The starting design was a nanobody modelled against a putative endonuclease from Sphingobacterium, lying across a strand and a neighbouring helix of that target.

Target sequence: MYFVYVLYSSALDRYYVGYTSDLFDRLKKHNNHHRGFTGRTSDWRIVYTEIYEEKLQAMDREQEIKSWKSRKRLINLISSAGSGHSD

Starting nanobody: DVQLVESGGGLVQAGGSLRLSCAASGFTFSKYIMYWGRQAPGKGREWVSGIQNDGSRIAYAKSVKGRFTISRDNAKNTLYLQMNNLKPEDTALYYCARIAYGSRDPEYWGQGTQVTVSS

Structure prediction before any mutation:
């Protein structure tokens, strides 16, 4: 089982798109591990997910989302799905 | 407070069936992706199955596909796992979980329900 996910950092005002088989371990690594700029921020939060059964499905979806190269379209995706969590 | 309370576990012979339930409260259940995980003794936690908030997309781990069925009843705030043709390797603590968006602590698990499959 795989996740396509979007992270947001309020400190950087930036989004990150990825996929993983272990969502929470991956989030921990984004916040605590050196990824070419350790110390940029540790405030990454999950703002959107999609679940997929196969790795290739998740990879294809991640590439599709990245290919948009559009912050507006990404925000629309986040708002139209799962984003109703106001708790 | 967010609560997830699993039930329906027990001792069952191999080849048998169990239906797990997860009663959810303290959040708008119909807006969240829900999933089942399990942890066998001395092993790491593994994902079993997940279901979209509206039920439109479902995923299973390879080891359970064709034997387990996830479902949800958004009117009853309840998540289900029908487990058929159970095997000794399915023995684990089963728990339901949700992913909270925008949260510093996005993962929330129930306490779990034990499933023990005897040969």
């Amino acid at each position: 089982m795989y996740f396509v996910y979007v992270l947001y950092s309020s400190a950087l005002d930036r989004y990150y798109v990825g996929y993983t088989s272990d969502l929470f371990d991956r989030l921990k690594k984004h916040n605590n591990h050196h990824r070419g700029f350790t110390g940029r921020t540790s405030d990454w939060r999950i703002v959107y997910t999609e679940i997929y059964e196969e790795k290739l499905q998740a990879m294809d979806r991640e590439q599709e989302i990245k290919s948009w190269k559009s912050r507006k379209r990404l925000i629309n995706l986040i708002s139209s799905a799962g984003s109703g969590h106001s708790d | 407070d967010v609560q997830l309370v699993e039930s329906g576990g027990g001792l069952v012979q191999a080849g048998g069936s169990l239906r797990l339930s997860c009663a959810a409260s303290g959040f708008t259940f119909s807006k969240y992706i829900m999933y089942w995980g399990r942890q066998a003794p001395g092993k790491g936690r593994e994902w079993v199955s997940g279901i979209q908030n509206d039920g439109s997309r479902i995923a299973y781990a390879k080891s359970v596909k064709g034997r387990f069925t996830i479902s949800r009843d958004n009117a009853k705030n309840t998540l289900y796992l029908q487990m058929n043709n159970l095997k000794p390797e399915d023995t684990a603590l089963y728990y339901c979980a949700r992913i909270a968006y925008g949260s510093r602590d996005p993962e929330y698990w129930g306490q779990g329900t034990q499933v023990t499959v005897s040969s």

Residues are numbered sequentially along each chain, not by an antibody scheme. In the binder's CDR3 loop, Tyr101 and Gly102 followed the target strand from Ile46 to Thr49, while Ile99 and Pro106 covered a hydrophobic patch around target Phe24. CDR2 met target Ile51 to Glu53, and CDR1 reached the target's terminal Asp87.

All structures and outcomes here came from computation, not from an assay. Each round mutated the best design so far, called the reference, and only a variant that improved on it was carried forward.

In round 1, predicted affinity following Tyr101Leu and Pro106Val turned out higher. Leu101 gave up the tyrosine's hydrogen bonds to target Thr49 and rested against Ile46 and His85, while Val106 retained only target Phe24. Binder Gln52 gained hydrogen bonds to the target backbone at Thr49 and Ile51, suggesting that a better-seated CDR2 outweighed the losses. Both mutations were kept.

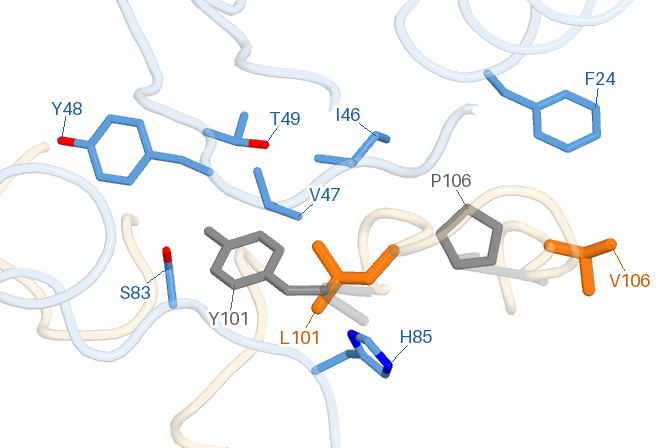
Tyr101Leu and Pro106Val, with old side chains gray, new ones orange, and target residues including Phe24, Ile46 and Thr49 blue. Dashes in these pictures mark polar contacts in a single prediction; only those that persist from model to model count as bonds in the text.

Round 2 altered the binder by Ile58Leu and Ala100Pro, and its predicted grip tightened. Before and after, position 58 only grazed target Glu53, and position 100 the patch around target Phe24 and Ile46. These contacts did not explain the gain, though proline may have stiffened the loop usefully. This variant became the reference.

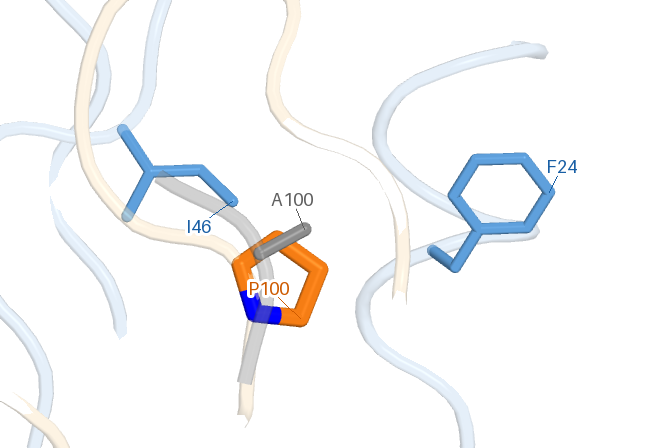
Ala100Pro beside target Phe24 and Ile46.

Round 3 placed Lys31Arg and Arg104Asn on the binder, and computed binding went up. Lys31 had hydrogen-bonded to the backbone of target Gly82, whereas Arg31 merely brushed His85 and Ser86. Position 104 had no lasting contact in either form. Binder Gln52 gained packing against target Glu50, so the benefit may have been indirect. Both mutations joined the reference.

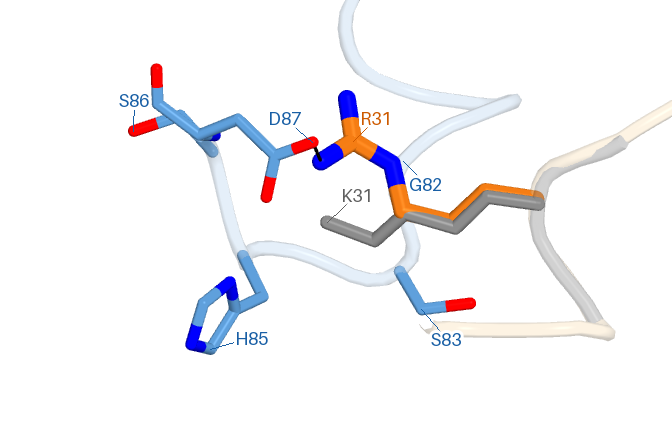
Lys31Arg near target Gly82, His85 and Ser86.

Round 4, Ile33Ser with Ile99Met, amounted to a large downgrade in predicted binding. Ile33 had nestled among target Phe3, Thr49, Glu50 and Ile51, a surface that small, polar serine hardly reached. Met99 kept target Phe3 but exchanged Leu23 for Ile51. Lost hydrophobic packing at position 33 was a plausible cause, although the mutations were not separated.

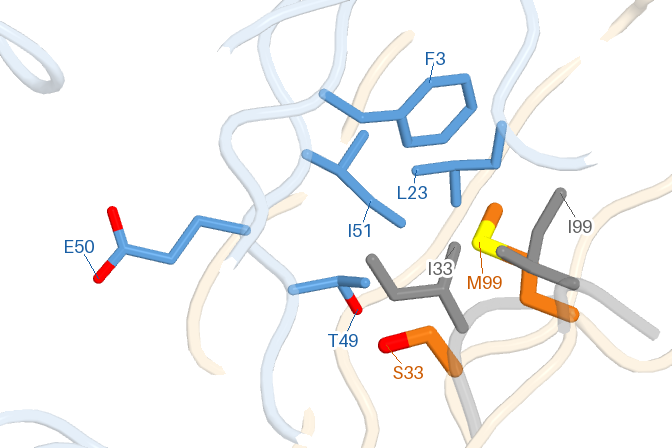
Ile33Ser and Ile99Met with target Phe3, Leu23, Thr49 and Ile51.

In round 5, modelled affinity following Arg31Thr and Ala59Met was far lower. Arg31 had been peripheral, but Ala59 had sat directly against target Ile51 and Glu53, where methionine may have lacked room. The variant could not be placed reliably, so its contacts were unknown.

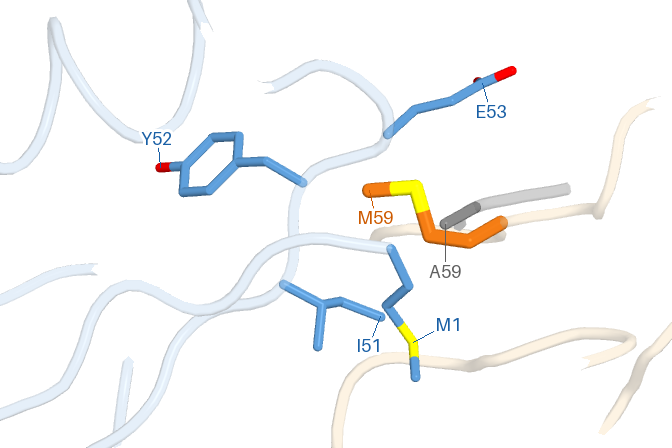
Ala59Met with target Met1, Ile51, Tyr52 and Glu53.

Round 6 introduced Ile33Thr and Gly50Leu, and the expected grip loosened greatly. No dependable arrangement emerged. Threonine would put a hydroxyl into the largely hydrophobic seat of Ile33, and leucine would add bulk where glycine had skimmed target Met1 and Ile51. Either could have done harm.

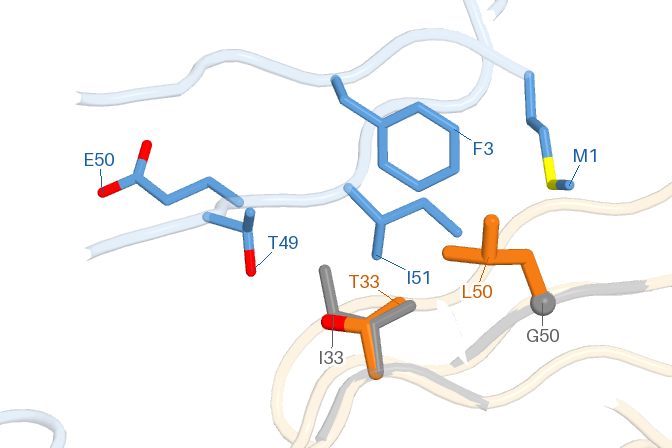
Ile33Thr and Gly50Leu laid onto the reference pose, with target Met1, Phe3 and Ile51.

With Asn53His and Val106Pro on the binder in round 7, predicted binding went down. His53 turned a glancing contact with target Ala81 into a hydrogen bond to its backbone, but Pro106 largely lost valine's hold on target Phe24. Binder Gln52 and Arg57 also let go of target Glu50. The new bond apparently could not repay these losses.

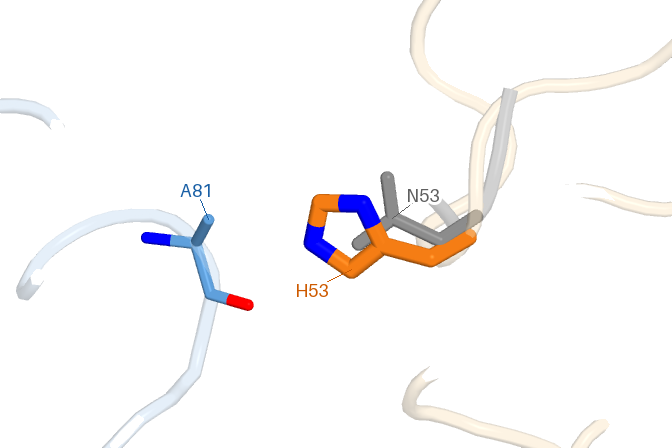
Asn53His beside target Ala81.

Round 8, Gln52Arg with Arg57Phe, was a severe downgrade to computed binding. Gln52 had hydrogen-bonded to the target strand's backbone, and Arg57 had formed a salt bridge with target Glu50. Phenylalanine cannot pair with a carboxylate in that way, and an arginine at position 52 seemingly offered no substitute, though the model was too uncertain to show new contacts.

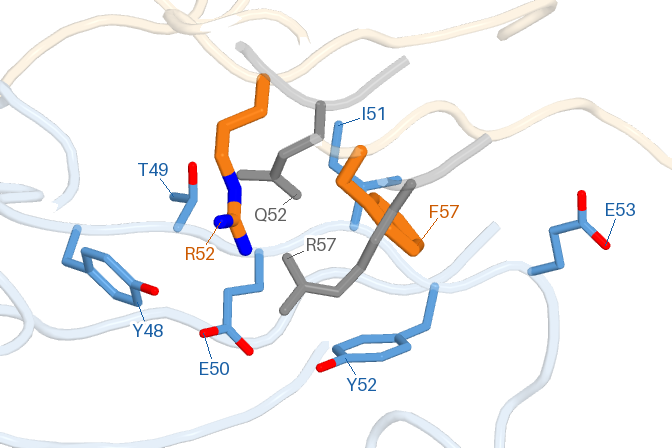
Gln52Arg and Arg57Phe along target Tyr48 to Glu53.

In round 9, predicted affinity following Ile99Pro and Asn104Asp was about unchanged, and the reference stayed. Pro99 kept target Phe3 but lost Leu23, while position 104 still had no stable partner. The Leu23 contact therefore seemed dispensable.

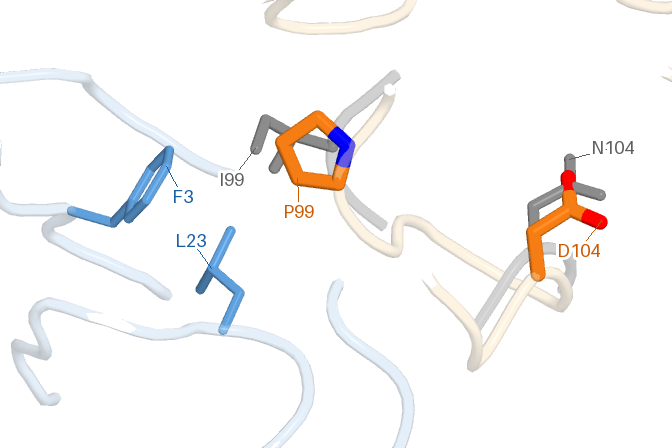
Ile99Pro and Asn104Asp with target Phe3 and Leu23.

Round 10 altered the binder by Ile33Val and Arg57Lys, loosening its modelled grip. Valine held target Thr49 and Ile51 but lost Phe3 and Glu50. Lysine stayed against target Ile51 and Tyr52 without the Glu50 salt bridge. Both mutations conserved chemical character, so reach and shape probably mattered too.

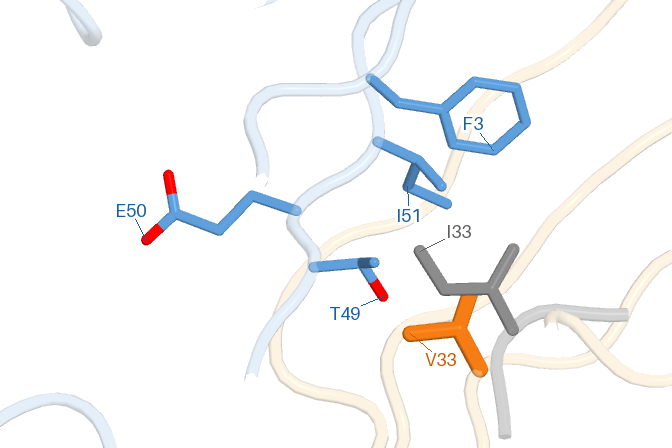
Ile33Val with target Phe3, Thr49, Glu50 and Ile51.

Round 11 put Pro100Leu and Asp105Gly on the binder, and computed binding fell steeply. Pro100, which in this reference rested on target Phe24, gave way to a leucine that only brushed Leu27 and Ile46. Position 105 remained marginal, but binder Arg57 lost its salt bridge. Removing proline and adding glycine may have made CDR3 too flexible.

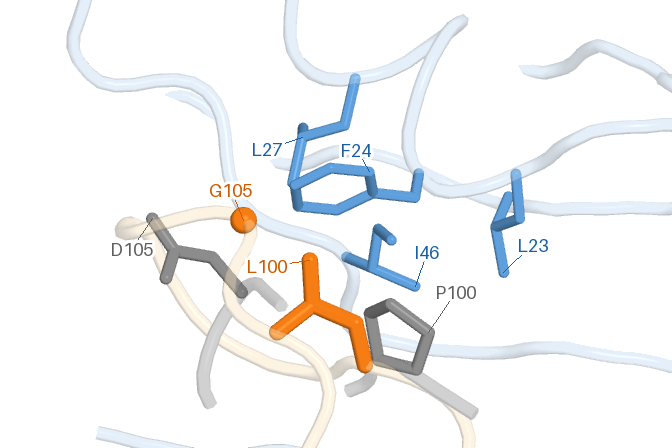
Pro100Leu and Asp105Gly with target Phe24, Leu27 and Ile46.

Round 12, Leu101Met with Val106Trp, counted as a downgrade to predicted binding. Position 101 still lay against target Ile46 and Val47, position 106 still met target Phe24, and binder Ser103 gained a contact with target Arg45. The contacts offered no clear explanation.

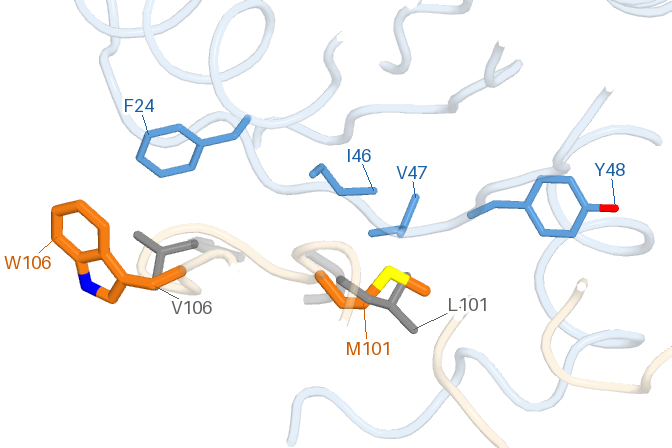
Leu101Met and Val106Trp with target Phe24, Ile46 and Val47.

In round 13, expected affinity following Ile33Val and Asp105Tyr came out lower. Unlike the loosely engaged aspartate, Tyr105 lay against target Leu27, Trp44 and Arg45 and hydrogen-bonded to the Trp44 backbone. However, Val33 retained only target Ile51, and binder Val106 lost target Phe24. New contacts at the edge apparently did not replace central ones.

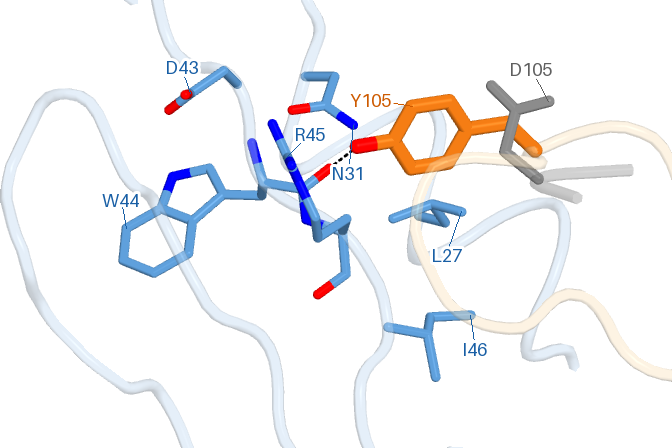
Asp105Tyr with target Leu27, Trp44 and Arg45.

Round 14 introduced Arg57His and Leu101Val, and the predicted grip slackened sharply. Histidine lost the salt bridge to target Glu50 and scarcely reached Ile51 and Tyr52. Valine only grazed target Ile46, where leucine had covered both Ile46 and Val47. The binder also shifted, perhaps because two anchors had been shortened together.

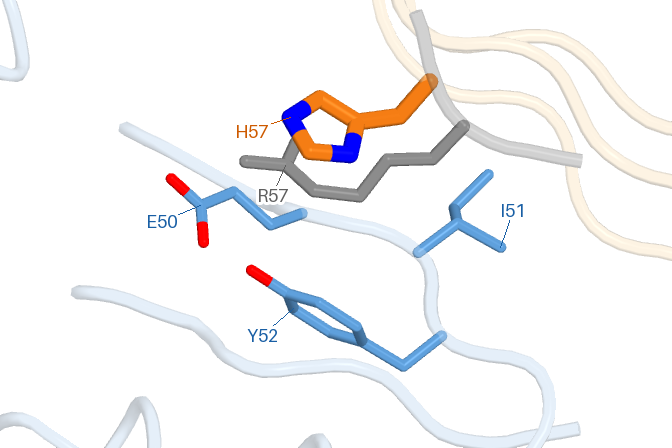
Arg57His with target Glu50, Ile51 and Tyr52.

With Arg31Tyr and Gln52Met on the binder in round 15, modelled binding went far down. Position 31 remained peripheral, now near target Ser83. Met52 preserved packing against target Glu50 and Ile51 but lacked the amide that had hydrogen-bonded to the strand, suggesting that filling this space was not enough.

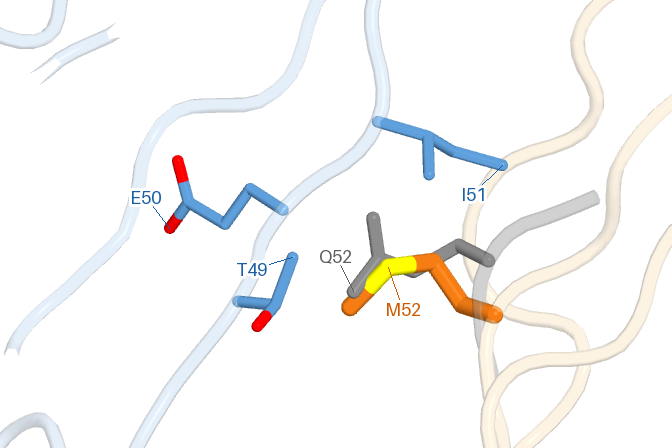
Gln52Met with target Thr49, Glu50 and Ile51.

Round 16, Arg31His with Ala59Ile, proved a major downgrade to computed binding. His31 settled against target Gly82, and Ile59 added target Met1 and Tyr52 to alanine's contacts. Yet binder Ile33, Gln52 and Arg57 lost packing against target Phe3, Ile51 and Glu50, respectively. As suspected with methionine, bulk at position 59 may have wedged the surfaces apart.

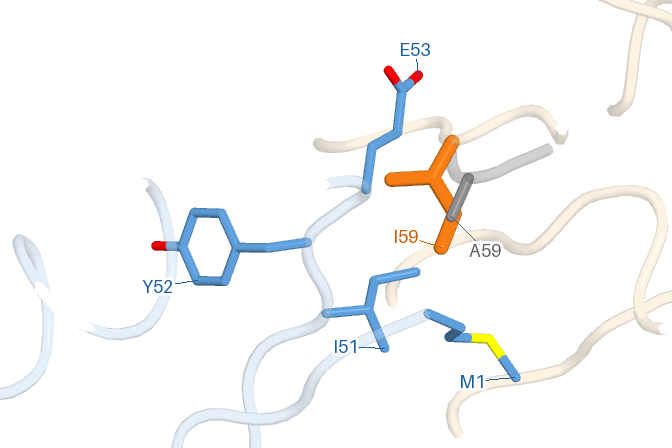
Ala59Ile with target Met1, Ile51, Tyr52 and Glu53.

In round 17, predicted affinity following Gly102Ala and Asp105Glu was much lower. Ala102 lost glycine's backbone hydrogen bond to target Ile46, while Glu105, like aspartate, hardly engaged the target. The salt bridge from binder Arg57 also disappeared, suggesting a disturbance that spread along the strand.

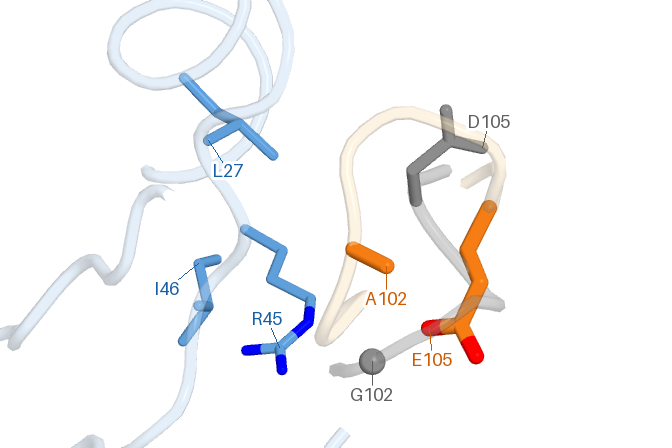
Gly102Ala and Asp105Glu with target Leu27, Arg45 and Ile46, the reference laid onto the new pose.

Round 18 altered the binder by Gly102Leu and Asp105Phe, and its computed grip loosened. Leu102 kept the backbone bond to target Ile46, so that bond did not strictly require glycine. Phe105 gained packing against target Phe24 and Leu27, while binder Val106 lost Phe24 and binder Ile99 lost target Leu23. Positions 105 and 106 may have competed for one patch.

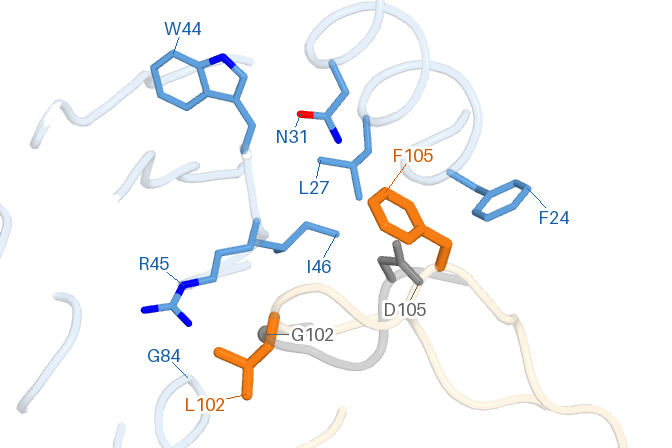
Gly102Leu and Asp105Phe with target Phe24, Leu27 and Ile46.

Round 19 placed Gly50Ile and Pro100Leu on the binder, and predicted binding dropped far below the reference. No trustworthy pose was found. Crowding near target Met1 and Ile51, or loss of the proline against target Phe24, would each fit earlier rounds, but neither was isolated.

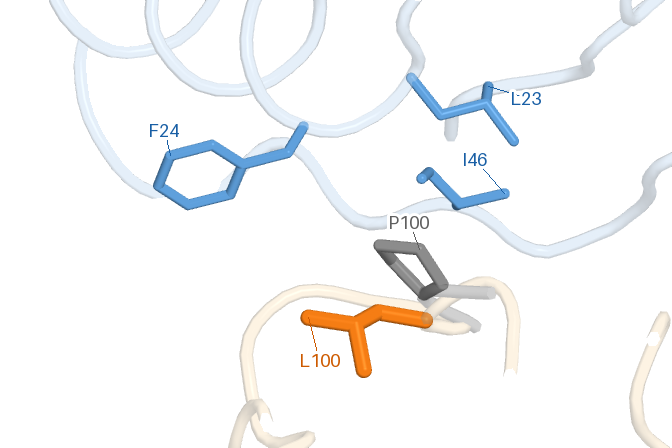
Pro100Leu laid onto the reference pose, with target Leu23, Phe24 and Ile46.

The best design overall was thus the one from round 3, carrying Lys31Arg, Ile58Leu, Ala100Pro, Tyr101Leu, Arg104Asn and Pro106Val. It was predicted to bind far better than the start, with a confidently modelled interface.

Final sequence: DVQLVESGGGLVQAGGSLRLSCAASGFTFSRYIMYWGRQAPGKGREWVSGIQNDGSRLAYAKSVKGRFTISRDNAKNTLYLQMNNLKPEDTALYYCARIPLGSNDVEYWGQGTQVTVSS

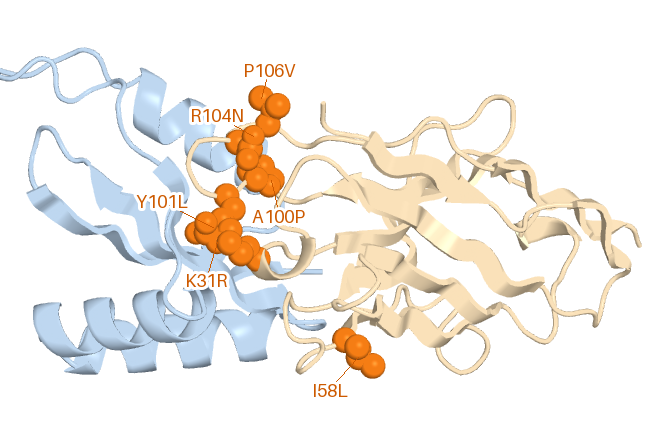
The final complex, with the target pale blue, the binder pale orange and side chains that differ from the start as orange spheres.

Against this target, the predictions favor a binder that follows the strand from Ile46 to Tyr52 while covering Phe3 and Phe24. On the binder, that means a full-sized hydrophobic isoleucine at 33, a glutamine at 52 to hydrogen-bond with the target backbone, and an arginine at 57 to pair with target Glu50, supported by framework Tyr60 and Lys65 at target Glu53. In CDR3 they favor Pro100 and Val106 against target Phe24, Leu101 against target Ile46 and Val47, and a backbone hydrogen bond from Gly102. Positions 99 and 104 appear to allow some variation.

Because mutations came in pairs, these preferences remain inferences. The predictions argue against adding bulk at binder positions 50 and 59, shortening the side chains at 33 and 57, and gaining aromatic contacts at 105 at the expense of existing packing.